# A Helical Minibinder at the Surface of a VapC Toxin

The starting design was a 68-residue minibinder that laid its second and third helices against a VapC family toxin from a Planctomycetota type II toxin-antitoxin system. All structures and binding effects described here were estimated by computation, and only experiments could confirm them.

Target sequence: MIMVVDMSVVLAWYFEEAQTSKALGVLKLIGKNGVLVPELWWCELENGILMGERRARKTPTDSAAFLKLVRALPIETDQTPRRQISDRILDLGRQHQLTAYDATYLELAIRETVPLATFDEALRRSARAMGVSVMPTAG

Starting binder sequence: SIKEEFKELLEYLEKVVKKFGKDSAGEFLLEAIENFKNADDSEEQMKASLKLLNHLVNAYVKFKKEEQ

Binder F28, L52 and L56 covered a hydrophobic patch that included target W13, L27, F66, L69 and L73. Binder S24 and H55 made hydrogen bonds to the target's backbone, while binder D41 and E67 formed salt bridges with target K68 and K28, respectively. Each step modified the best design so far, called the template.

## Step 1. A59H

Binder A59, which rested against target T20 from helix 3, became histidine. The modelled interface improved, and the edit was kept. H59 preserved that contact and added a hydrogen bond to target S21, suggesting that the longer, polar side chain reached a partner unavailable to alanine.

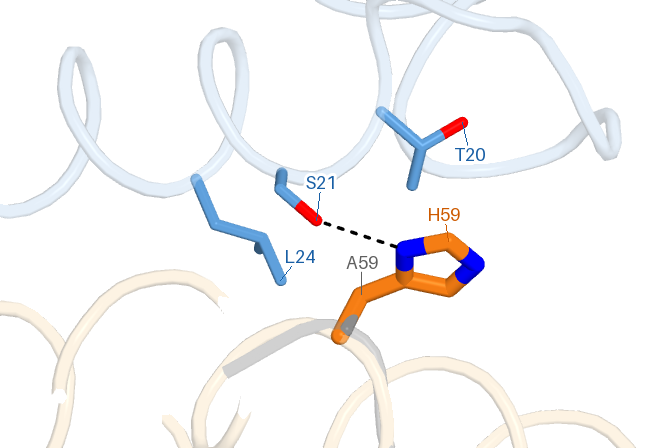
A59H, with the old side chain in gray, the new one in orange and target T20, S21 and L24 in blue. Only one of the repeated predictions is pictured each time, with dashes for its possible hydrogen bonds; only those that persist from model to model count as bonds in the text.

## Step 2. H55K

Lysine replaced binder H55, a helix 3 residue that hydrogen-bonded to the backbone of target W13 and touched E16. The predicted loss was large. No reliable binding pose emerged; perhaps a flexible lysine could not reproduce the ring's bonding geometry.

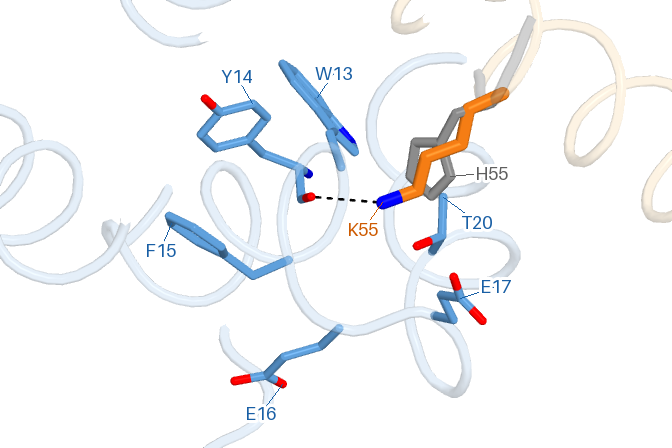
H55K beside target W13, Y14, F15, E16, E17 and T20.

## Step 3. A48D and F63E

Two residues of binder helix 3 became acidic: A48, against target T61 and D62, and F63, against target S21, G25 and K28. The pair was expected to hurt badly, and the binder could not be placed with confidence. Repulsion from target D62 or the loss of aromatic packing could have been responsible.

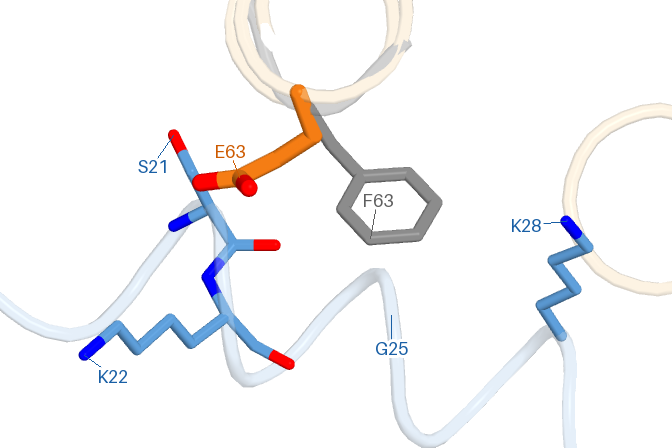
F63E, overlaid on the template's pose, near target S21, K22, G25 and K28.

## Step 4. F28I and K62N

Binder F28, on helix 2, spanned target L27, L69, A72 and L73, while binder K62, on helix 3, touched target S21. With isoleucine and asparagine in their places, the modelled interface deteriorated sharply. I28 reached only L27, N62 merely grazed S21, and binder H59 lost its hydrogen bond. Isoleucine seemed too short to bridge the patch, although either edit could have contributed.

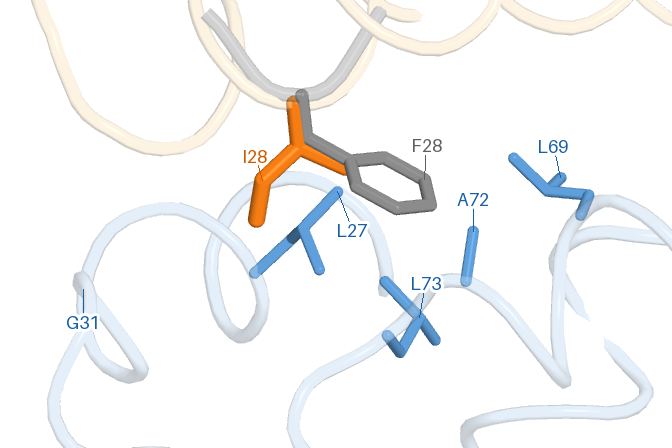
F28I among target L27, G31, L69, A72 and L73.

## Step 5. L52F

Phenylalanine replaced binder L52, which faced target A65, F66 and L69 from helix 3. This brought a predicted gain and entered the template. F52 retained those partners and also reached target Y14, probably filling the hydrophobic site more fully. Elsewhere, the backbone of binder N35 gained a hydrogen bond to target K68.

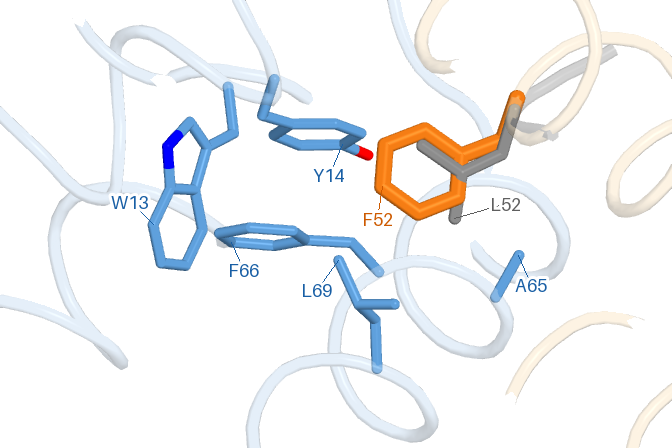
L52F with target W13, Y14, A65, F66 and L69.

## Step 6. K19E and H55F

Binder K19, on helix 1 without lasting target contact, became glutamate, and H55, bonded to the backbone of target W13, became phenylalanine. A large predicted loss followed, with no dependable pose. Phenylalanine's inability to make that hydrogen bond offered one explanation, but this step could not separate the edits.

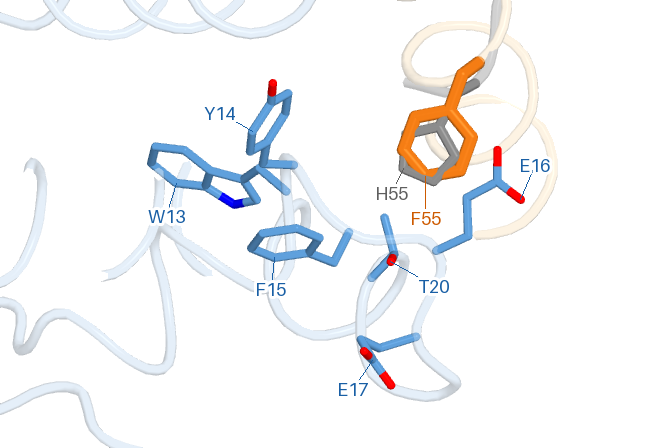
H55F near target W13 through E17 and T20.

## Step 7. H55F

Binder H55, the partner of target W13, was now changed to phenylalanine alone. This too was expected to hurt greatly, and the pose was again uncertain, so the damage did not require K19E. Since neither lysine nor phenylalanine served, the site appeared to need both ring shape and hydrogen bonding.

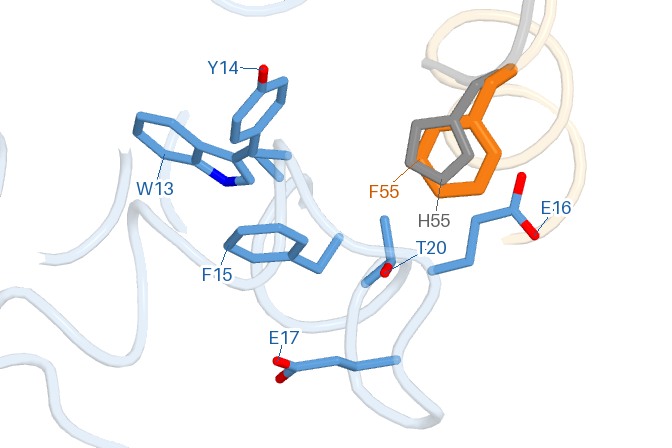
The single edit H55F beside target W13 through E17 and T20.

## Step 8. S24L

On helix 2, binder S24 hydrogen-bonded to the backbone of target K28 and lay against G31. Changing it to leucine produced a steep predicted loss and left no trustworthy pose. Leucine lacked the hydroxyl and was probably too bulky so close to the target's main chain.

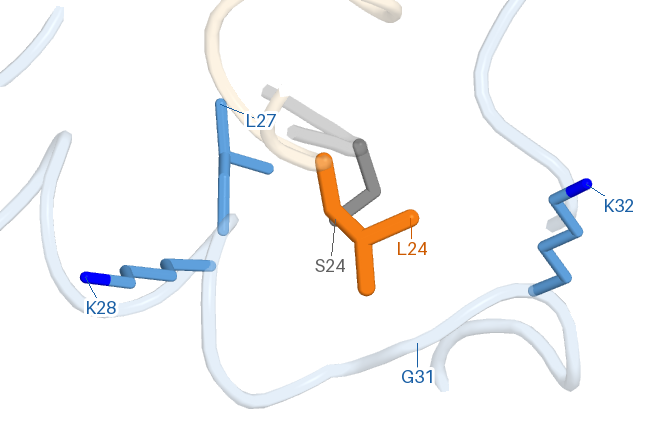
S24L next to target L27, K28, G31 and K32.

## Step 9. F52I

Binder F52, seated against target Y14, A65, F66 and L69, became isoleucine. The modelled interface deteriorated markedly. I52 kept Y14 but lost A65, and binder Q45 let go of target T61. Reaching Y14 was apparently not enough; branching near the backbone may have fitted less well than either leucine or phenylalanine.

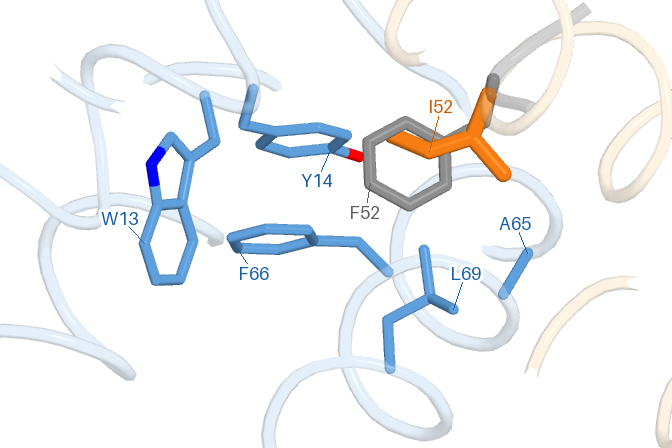
F52I among target W13, Y14, A65, F66 and L69.

## Step 10. F52L and H59F

Binder F52, in the hydrophobic site, reverted to leucine, while H59, which touched target T20 and bonded to S21, became phenylalanine. The predicted loss was severe, and no clear pose remained. Because leucine had supported a pose earlier, the reversion alone was an unlikely cause. A bulky nonpolar ring probably suited the target's threonine and serine poorly.

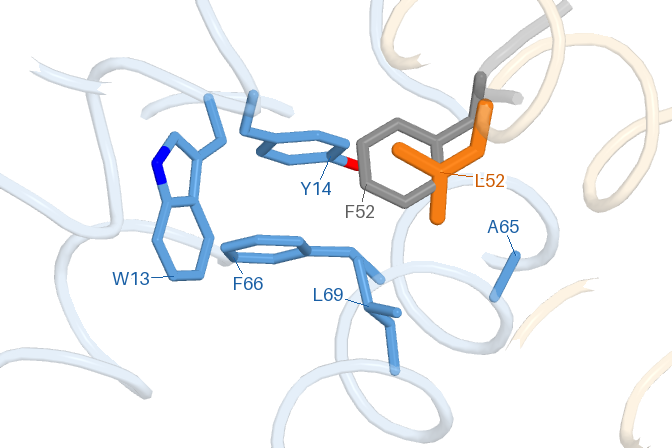
F52L facing target W13, Y14, A65, F66 and L69.

## Step 11. F28V and E44Q

Valine replaced binder F28 over target L27, L69, A72 and L73, and glutamine replaced binder E44, on helix 3 beside target T61. Together they were expected to hurt substantially. The binder's placement became unreliable. As in step 4, shrinking F28 was a plausible cause, though again it was not tested alone.

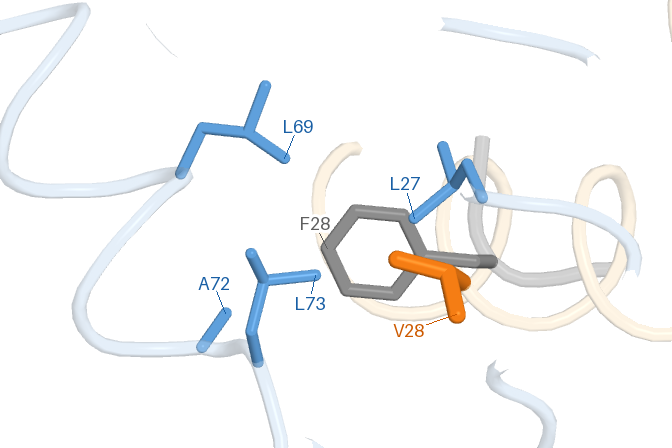
F28V with target L27, L69, A72 and L73.

## Step 12. Q45E and H59A

Binder Q45, which hydrogen-bonded from helix 3 to the backbone of target T61, became glutamate, and binder H59, against target T20 and S21, returned to alanine. The modelled interface deteriorated considerably. E45 only brushed T61, and A59 touched T20 alone. Both lost hydrogen bonds may have mattered, since neither new side chain would ordinarily donate one.

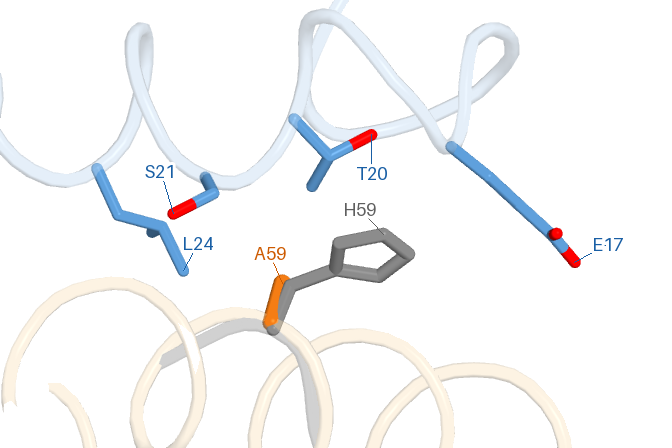
H59A near target E17, T20, S21 and L24.

## Step 13. E27M

Binder E27, on helix 2 in marginal contact with target K32, became methionine. The result was a large predicted loss. M27 found no stable partner, and target K68 exchanged its bond to binder N35 for a salt bridge with binder D41. These contacts explained little, although lost attraction to K32 may have played a part.

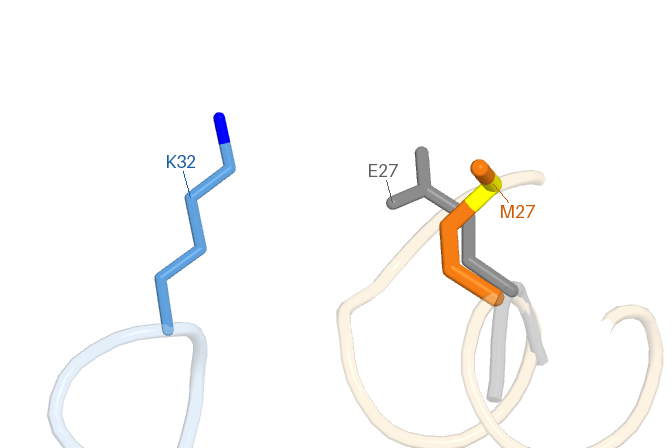
E27M beside target K32.

## Step 14. E11K and M46Q

Binder E11 on helix 1 became lysine, and M46 on helix 3 became glutamine; neither had been in sustained contact with the target. The predicted gain was large, and both edits joined the template. The new residues also stayed clear of the target. Elsewhere, binder H59 reached target L24, binder D41 replaced N35 as a partner of target K68, and binder S24 left target G31. An indirect effect through charge or helix packing was possible, but the contacts did not establish a cause, and neither edit was isolated.

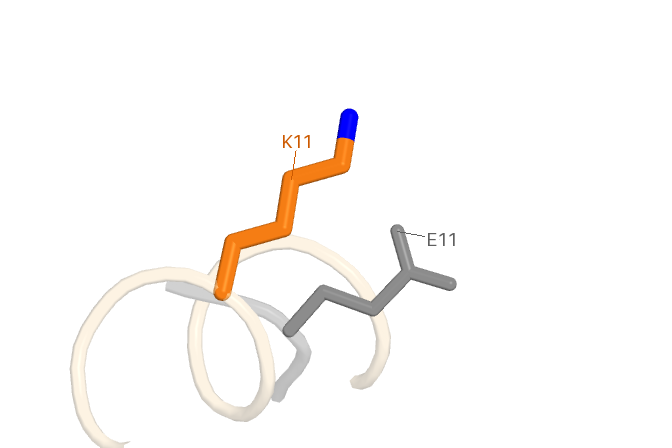
E11K, with the old binder overlaid on the new pose and no target residue near enough to draw.

## Step 15. D23Q and A48Y

Binder D23, in a loop against target K28, became glutamine, and binder A48, against target T61, became tyrosine. The combination was expected to hurt severely and gave no convincing pose. Tyrosine may have crowded a close approach between helices, or removing a negative charge near K28 may have been costly.

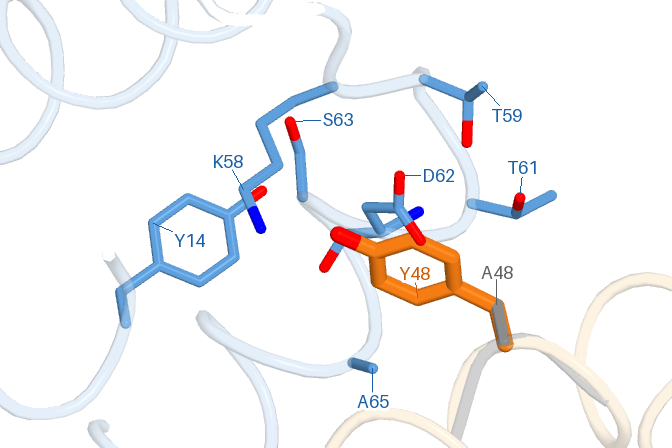
A48Y, overlaid on the template's pose, near target Y14, K58, T59, T61, D62, S63 and A65.

## Step 16. F36I and F63I

Isoleucine replaced both binder F36, on helix 2 against target A65 and K68, and binder F63, against target S21, G25 and K28. The modelled interface deteriorated greatly. I36 made no persistent contact, while I63 touched S21 and L24 but lost G25 and K28. The shorter side chains probably lacked the rings' reach, though their shares of the loss were unresolved.

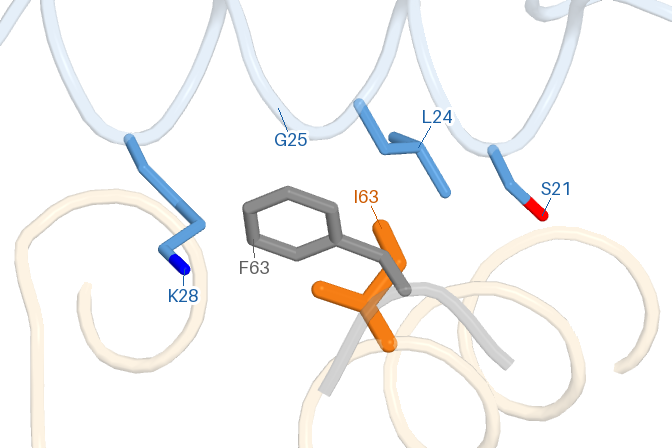
F63I with target S21, L24, G25 and K28.

## The final design

The best design was the template from step 14, carrying E11K, M46Q, L52F and A59H. It showed a large predicted gain over the start, and its interface was modelled with confidence.

Final binder sequence: SIKEEFKELLKYLEKVVKKFGKDSAGEFLLEAIENFKNADDSEEQQKASLKFLNHLVNHYVKFKKEEQ

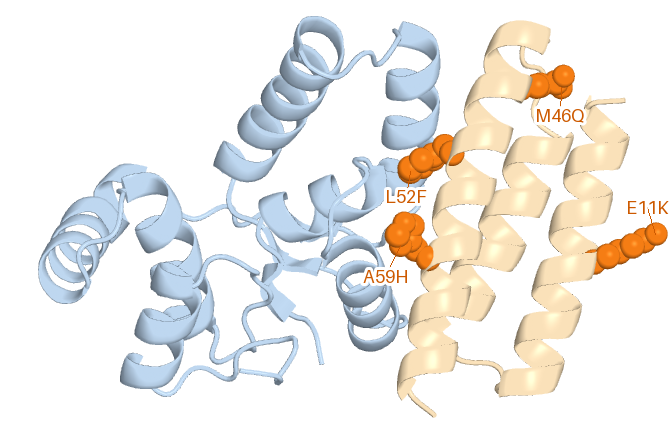
The final complex, with the target in pale blue, the binder in pale orange and side chains that differ from the start as orange spheres.

## What the target favored

The predictions favored broad aromatic packing, most clearly from binder F52 against target Y14, A65, F66 and L69. Binder F28, F36 and F63, and the small A48, also appeared worth keeping, although they were changed only in paired edits.

Around this packing, the models preferred well-fitted hydrogen bonding: binder H55 to the backbone of target W13, the compact binder S24 to the backbone of target K28, binder H59 to target S21 and, less certainly, binder Q45 to the backbone of target T61. Acidic binder D41 and E67 complemented target lysines but were never varied. Binder E27 and the pair K11 and Q46 were favored despite little or no direct contact.

The predictions argued against swapping interface rings for short branched side chains, adding bulk where the backbones approached closely, and replacing polar anchors with hydrophobic residues.